Biochemist: The target is a Pseudomonas phage tail assembly chaperone-like domain-containing protein: MFYFSATDGFLSSKIHGKNIPADAVKITDQVYADLLIAQNSGQLIQLNADGVPVAVAAPGPTDEQLAITERAWRDQALSVAIGLRDRHRDQLEIDAPTTLSGEQFKELLQYMQTLRDWPQSSGFPHTGRPSVPAWMADE

The starting binder is a nanobody, numbered sequentially: QLQLVESGGGLVQAGGSLRLSCTASGSSPVMGWFRQGPGKEREFVAVILFETDSTYYVDSVKGRFTISRDNAKNTLYLQMNSLKSEDTAVYYCAAMGLYPYQSSYWGKGTRVTVSS

This is the structural model for those sequences.
């Protein structure tokens, strides 16, 4: 016999014996499996107004969580851009032909500045993420 | 901490078969297989309830895939027959968390590539 408790989660008579909490709702093995699949896919399991366990969408990331991921994205994008900048400067230092044009190099530096400023921008972390130069997406 | 190790993935022609294995370092009452195809989110494939041996499958694999277990070896299997190109994915073994907010345990995955 399978159960769901809002407090204790999924239970069965075989695993939990007589220690089934009073708030537990009996469920079929089909419902037990379906709800575990949904929970494992990122949904929340809660009781509806009729006391029946259902899967609902989990809330989206908090502003704090989103800021963390946006800073990580920015740091990675800046790391890539630094590599391209260093290559260009090394090429100039040894009088080799540069892979980027002078115009592309200026765009690269401007892009790097927008990346540094992203966490201070008014749209952070929701909107206004810096756009990569078109030529850089092909590199 | 429960550890899961998948094996048996590889390259196979469409229409062919593969058998995936998952060895667990301990027991779990509910285990299953999930997969993540190129450019897709991870999706459910099959689950087995060890208490009743009840099995459940995503519709797209019904009749082609069979989940099973060997309790003596703490091993979960996925027999995959009549493979299609859309079955190409990294396959993950999972031991499902039963408590509120408990994360499932996942293996590292085994890659299956189905060529046409």
């Amino acid at each position: 016999m399978f159960y769901f408790s809002a407090t204790d989660g999924f239970l069965s008579s075989k695993i939990h014996g007589k220690n089934i909490p009073a708030d537990a709702v009996k469920i079929t093995d089909q419902v037990y499996a379906d709800l575990l699949i949904a929970q494992n896919s990122g949904q929340l399991i809660q009781l509806n107004a009729d006391g029946v366990p259902v899967a609902v969408a989990a809330p989206g990331p908090t502003d704090e969580q989103l800021a963390i991921t946006e800073r990580a994205w920015r740091d990675q994008a800046l790391s890539v851009a630094i590599g391209l900048r260093d290559r260009h400067r090394d090429q100039l230092e040894i009088d080799a032909p540069t892979t980027l044009s002078g115009e592309q190099f200026k765009e690269l530096l401007q892009y790097m500045q927008t990346l540094r400023d992203w966490p201070q921008s008014s749209g952070f972390p929701h909107t206004g993420r810096p756009s990569v130069p078109a030529w850089m997406a092909d590199e | 901490q429960l550890q899961l190790v998948e094996s048996g993935g590889g390259l196979v022609q469409a229409g062919g078969s593969l058998r995936l294995s998952c060895t667990a370092s301990g027991s779990s009452p509910v285990m299953g297989w999930f997969r993540q195809g190129p450019g897709k989110e991870r999706e459910f494939v099959a689950v087995i309830l060890f208490e009743t041996d009840s099995t459940y499958y995503v519709d797209s694999v019904k009749g082609r895939f069979t989940i099973s277990r060997d309790n003596a070896k703490n091993t979960l299997y996925l027999q995959m027959n009549s493979l299609k190109s859309e079955d190409t994915a990294v396959y993950y073994c999972a031991a499902m968390g039963l408590y509120p907010y408990q994360s499932s345990y996942w293996g590292k995955g085994t890659r299956v590539t189905v060529s046409s």

Structural biologist: All structures and binding effects here are computed predictions, not experimental findings.

Biochemist: Is binding diminished with phenylalanine in place of the binder's Tyr56?

Structural biologist: No, predicted binding is enhanced, and this becomes the reference, the design that further edits build on and are compared with. The ring still lies against target Asp29, Gln30 and Ala33, without the hydrogen bonds to Asp29 and the Gln30 backbone. Nearby, binder Leu49 trades target Ala33 for Phe2, and binder Val47 leaves target Ile37. The hydroxyl seems dispensable, perhaps because its bonds don't repay the cost of shedding water.

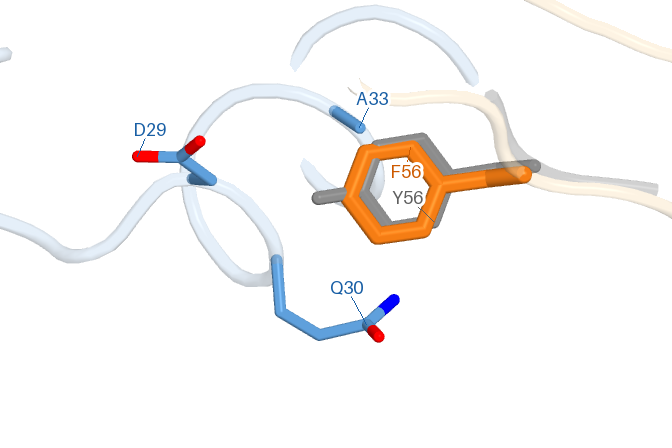
Phenylalanine (orange) in place of Tyr56 (gray), with target Asp29, Gln30 and Ala33 (blue). Here and below, any dashes link polar atoms that lie close in one sampled model; some don't hold up in repeat predictions, and the text doesn't count them.

Biochemist: True or false: a binder with tyrosine in place of Glu51 and asparagine in place of both Tyr99 and Ser104 would outperform the reference.

Structural biologist: False, it is predicted to underperform badly. In the reference, Glu51 hydrogen-bonds to target Ser12 and Ser104 to target Asn40, while Tyr99 only grazes the surface. The variant can't be placed reliably, and no single edit can be blamed.

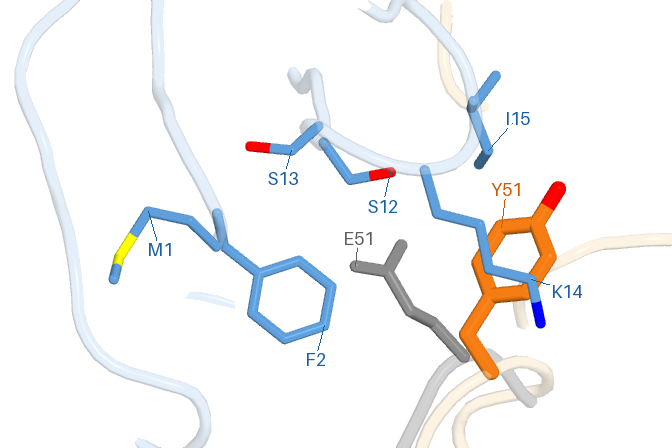
Tyrosine in place of Glu51, overlaid on the reference pose near target Phe2, Ser12 and Lys14.

Biochemist: Tell me whether tyrosine in place of the binder's Thr52 affects binding.

Structural biologist: It seems to: predicted binding weakens sharply. Threonine touches target Phe2 and hydrogen-bonds to Asp29. A large ring may not fit between them, though the variant's position is uncertain.

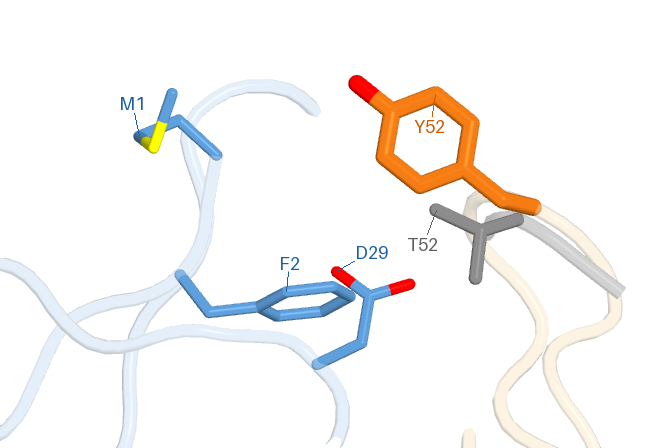
Tyrosine in place of Thr52, overlaid on the reference pose near target Met1, Phe2 and Asp29.

Biochemist: Does glutamate in place of its Ser104 make the binder stick better?

Structural biologist: No, modelled binding is much worse, with no dependable pose. Serine's small hydroxyl bonds to target Asn40, and a longer, charged side chain may not suit that spot.

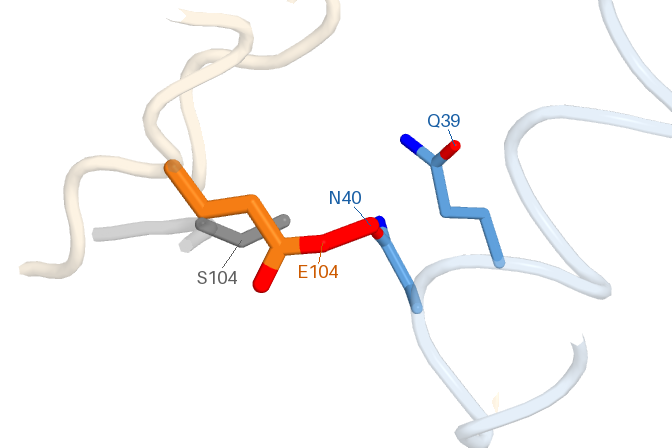
Glutamate in place of Ser104, with target Gln39 and Asn40.

Biochemist: Consider a binder with tryptophan in place of Ser54, valine in place of Leu98 and alanine in place of Ser104. Does this step raise, lower or preserve binding?

Structural biologist: It lowers predicted binding greatly. The hydroxyls that bonded to target Asp29 and Asn40 are gone, as is the leucine resting on target Phe10 and Leu36. Any of these could matter, and the new contacts are unresolved.

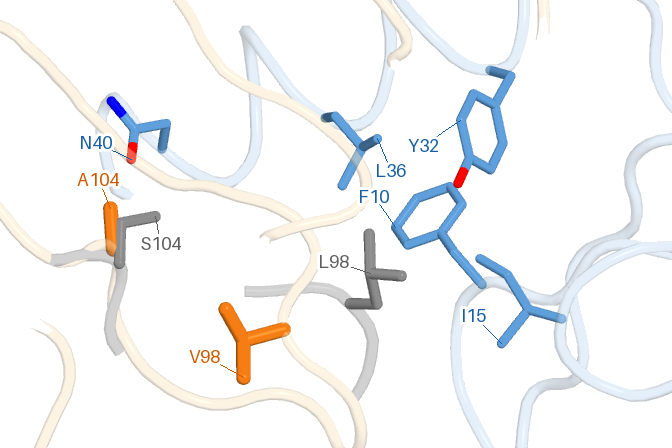
Valine in place of Leu98 and alanine in place of Ser104, overlaid on the reference pose near target Phe10, Leu36 and Asn40.

Biochemist: What's the verdict on arginine in place of the binder's Leu98?

Structural biologist: Unfavorable: far weaker predicted binding, and no clear docking. Besides its nonpolar contacts, Leu98 pairs its backbone with that of target Phe10. Arginine's length and charge may be hard to accommodate so close to this greasy patch.

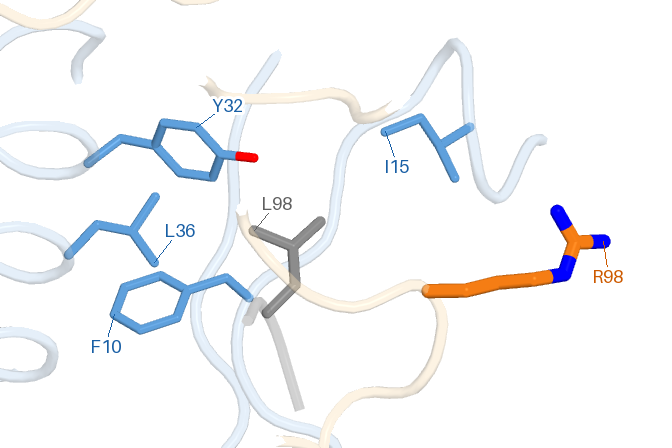
Arginine in place of Leu98, overlaid on the reference pose near target Phe10, Tyr32 and Leu36.

Biochemist: Is binding diminished with histidine in place of the binder's Glu51?

Structural biologist: Yes, severely, in the prediction. Glutamate lies against target Phe2 and Lys14 while bonding to Ser12, and its charge may complement the lysine. Histidine lacks that negative charge, though where it would sit is unclear.

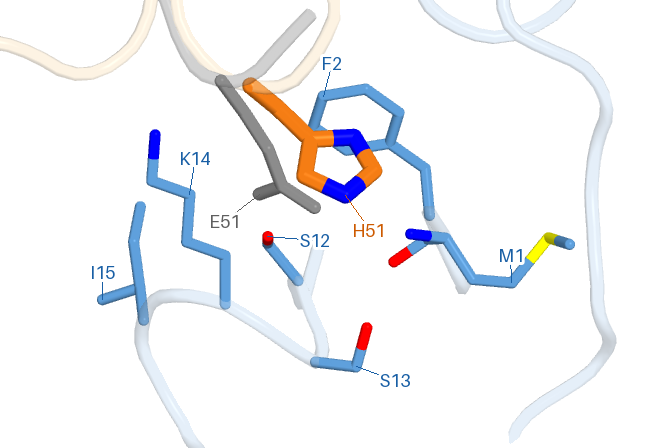
Histidine in place of Glu51, with target Phe2, Ser12 and Lys14.

Biochemist: True or false: aspartate in place of the binder's Ser104 would beat the reference.

Structural biologist: False, it is expected to bind far worse, and no trustworthy pose emerges. Since the shorter acid also fails, length alone probably isn't the trouble. The contact with target Asn40 seems to favor a small, neutral partner.

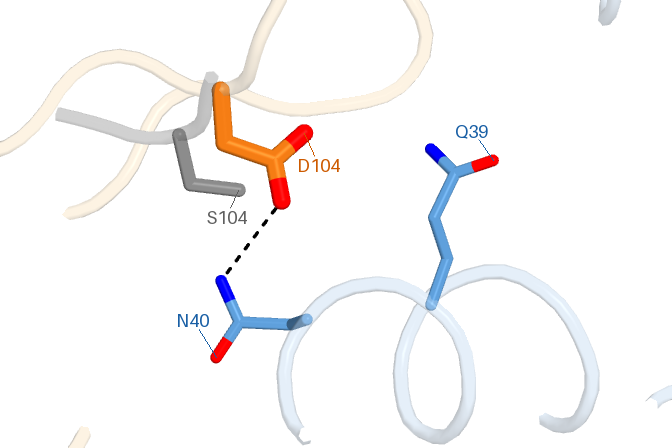
Aspartate in place of Ser104, with target Gln39 and Asn40.

Biochemist: Tell me whether giving the binder serine in place of Glu51, histidine in place of Leu98 and aspartate in place of Pro100 affects binding.

Structural biologist: It seems to: computed binding falls steeply. Proline rests on target Asp8 and Gly9, where an aspartate might be repelled, and the other edits disturb side chains facing target Ser12 and Phe10. The geometry is uncertain, and I can't separate the effects.

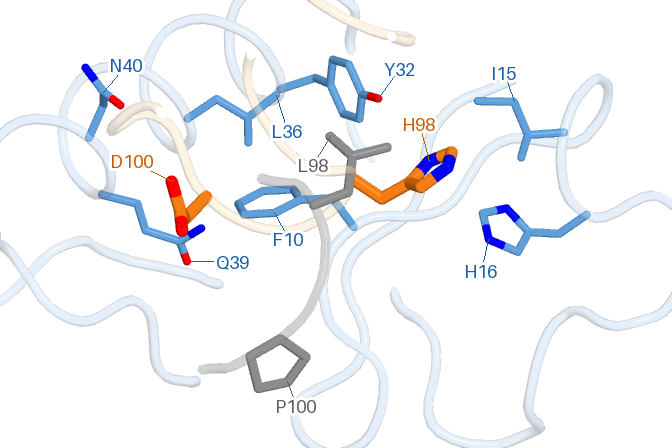
Histidine in place of Leu98 and aspartate in place of Pro100, overlaid on the reference pose near target Phe10, Tyr32 and Leu36.

Biochemist: Does tyrosine in place of its Val30 help the binder stick?

Structural biologist: No, predicted binding is much worse. Valine touches target Tyr32 and Leu36, whereas tyrosine keeps only Leu36. The binder shifts and, despite some new packing, loses the backbone hydrogen bonds from its Gly97 to target Gln39 and its Leu98 to target Phe10. The extra bulk probably pushes it out of register.

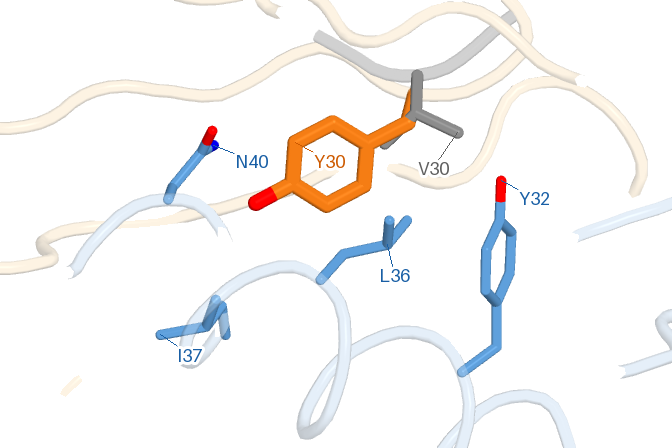
Tyrosine in place of Val30, with target Tyr32 and Leu36.

Biochemist: Consider phenylalanine in place of the binder's Gly97. Is binding raised, lowered or preserved?

Structural biologist: Lowered, by prediction. The backbone bond to target Gln39 disappears, and the ring finds no lasting partner. Binder Leu98 now touches target His16, but loses Leu36 and the backbone pairing with Phe10. So large a side chain likely distorts the loop.

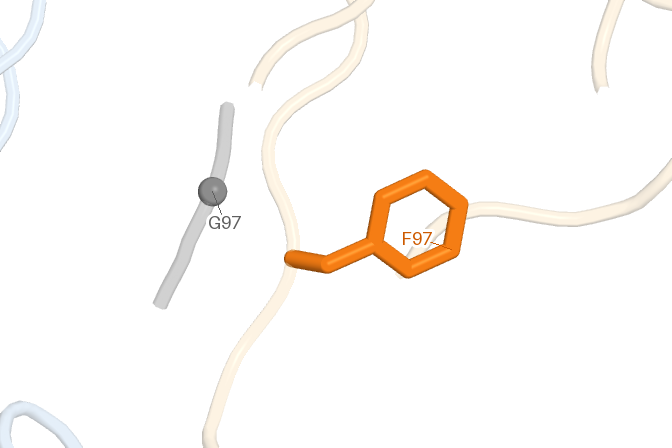
Phenylalanine in place of Gly97, with no target residue close enough to draw.

Biochemist: What's the verdict on glutamine in place of the binder's Leu98?

Structural biologist: Favorable: stronger predicted binding, so it joins Phe56 in the reference. Glutamine gives up leucine's packing against target Phe10 and Leu36, but keeps the backbone pairing and adds a hydrogen bond to target Tyr32. Binder Thr52 and Ser54 also settle against target Asp29. Glutamine may succeed by offering the tyrosine a polar partner without arginine's charge or length.

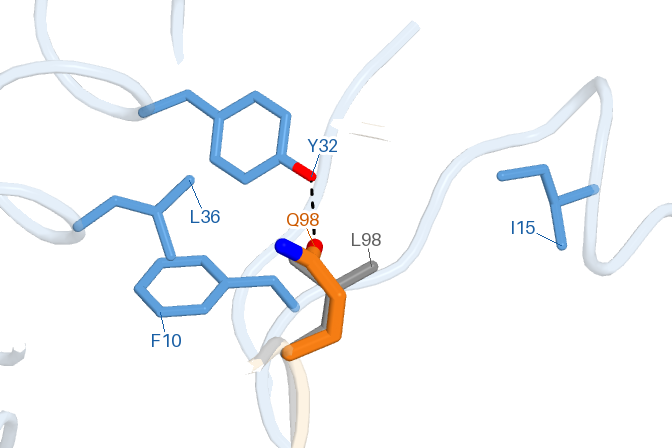
Glutamine in place of Leu98, with target Phe10, Tyr32 and Leu36.

Biochemist: Is binding diminished when the binder has alanine in place of Gly97, arginine in place of Tyr99 and lysine in place of Tyr101?

Structural biologist: No, predicted binding is enhanced, and this step gives the new reference. Alanine, unlike phenylalanine, keeps the backbone bond to target Gln39. Arg99 only brushes target Asp8, much as tyrosine did, and Lys101 gives up tyrosine's contact with target Leu44. Attraction to Asp8 or a stiffer loop might help, but the contacts don't explain the gain, and no one edit can take the credit.

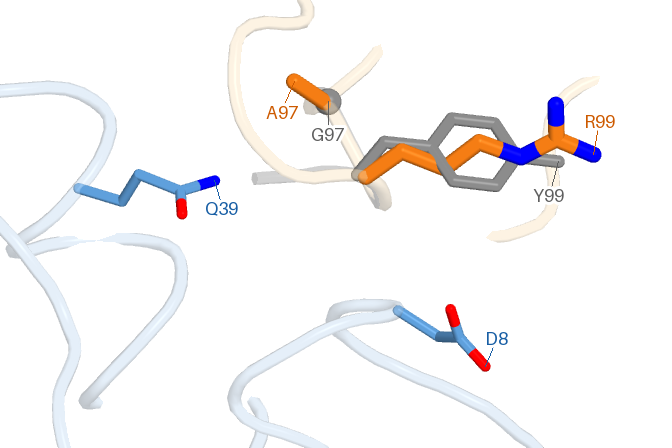
Alanine in place of Gly97 and arginine in place of Tyr99, with target Asp8 and Gln39.

Biochemist: True or false: methionine in place of the binder's Glu51 would outperform the reference.

Structural biologist: False, it is predicted to fall far short. Methionine touches target Phe2, Ser12, Lys14 and Ile15, but the hydrogen bond to Ser12 is gone, and binder Phe34 leaves target Asn40. Broader packing apparently can't replace glutamate's carboxylate.

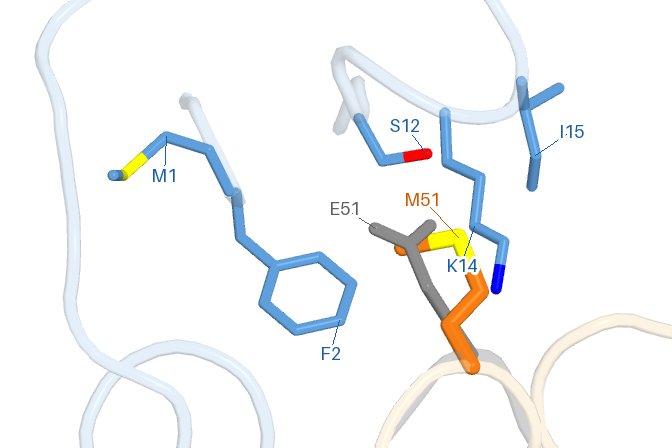
Methionine in place of Glu51, with target Phe2, Ser12, Lys14 and Ile15.

Biochemist: Tell me whether binding changes when the binder has glycine in place of Ser54, methionine in place of Phe56 and asparagine in place of Pro100.

Structural biologist: It seems to: modelled binding weakens greatly, leaving no convincing pose. This step removes a hydroxyl bonded to target Asp29, the ring lying along that helix, and the proline against target Asp8 and Gly9. Which loss matters most is unknown.

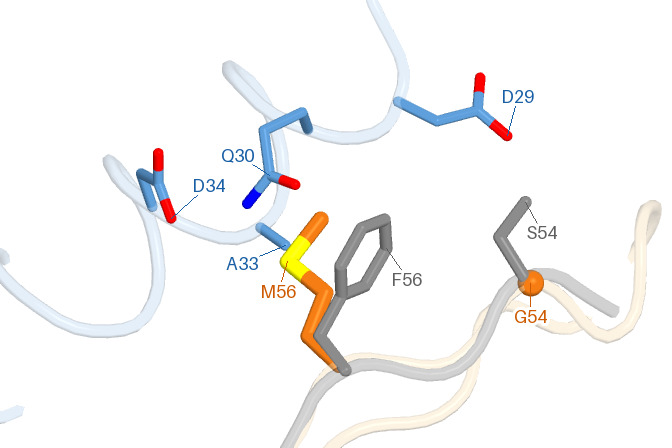
Methionine in place of Phe56 and glycine in place of Ser54, overlaid on the reference pose near target Asp29, Gln30 and Ala33.

Biochemist: Which design ranks best overall?

Structural biologist: The one carrying Phe56, Ala97, Gln98, Arg99 and Lys101. Its interface is confidently modelled, and it is predicted to bind far better than the start.

Its sequence is: QLQLVESGGGLVQAGGSLRLSCTASGSSPVMGWFRQGPGKEREFVAVILFETDSTFYVDSVKGRFTISRDNAKNTLYLQMNSLKSEDTAVYYCAAMAQRPKQSSYWGKGTRVTVSS

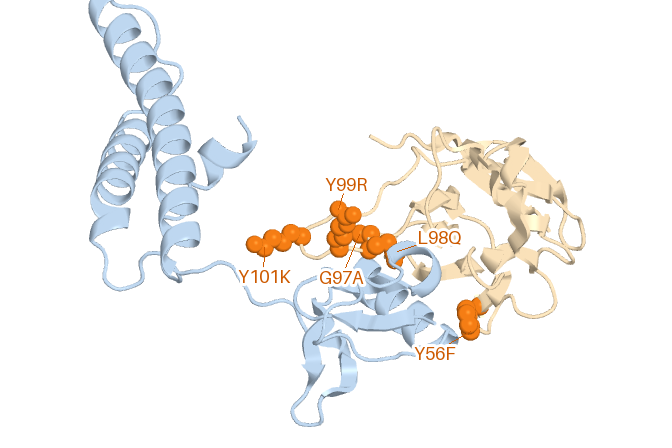
The final complex, with the target pale blue, the binder pale orange and side chains that differ from the start as orange spheres.

Biochemist: What does this target want from a binder?

Structural biologist: Along the target's helical face, from Asp29 to Asn40, the predictions favor a phenyl ring at binder position 56, compact valine at 30, and small hydroxyl side chains at 52 and 104. Ser54 fits that pattern, though it changes only alongside other edits. Binder Phe34, Phe44, Leu49, Met96 and Trp106 add packing but are untested.

Beside target Ser12 and Lys14, they favor glutamate at binder position 51. In the binder's long loop, they favor a small residue at 97 and glutamine at 98, preserving backbone bonds to target Gln39 and Phe10 while reaching Tyr32. Binder Pro100 covers target Asp8 and Gly9, and positive charges are tolerated at binder positions 99 and 101, at least together with Ala97.

The predictions argue against giving the binder bulky rings at 30, 52 or 97, acids at 104 or arginine at 98, and against giving up the carboxylate at 51.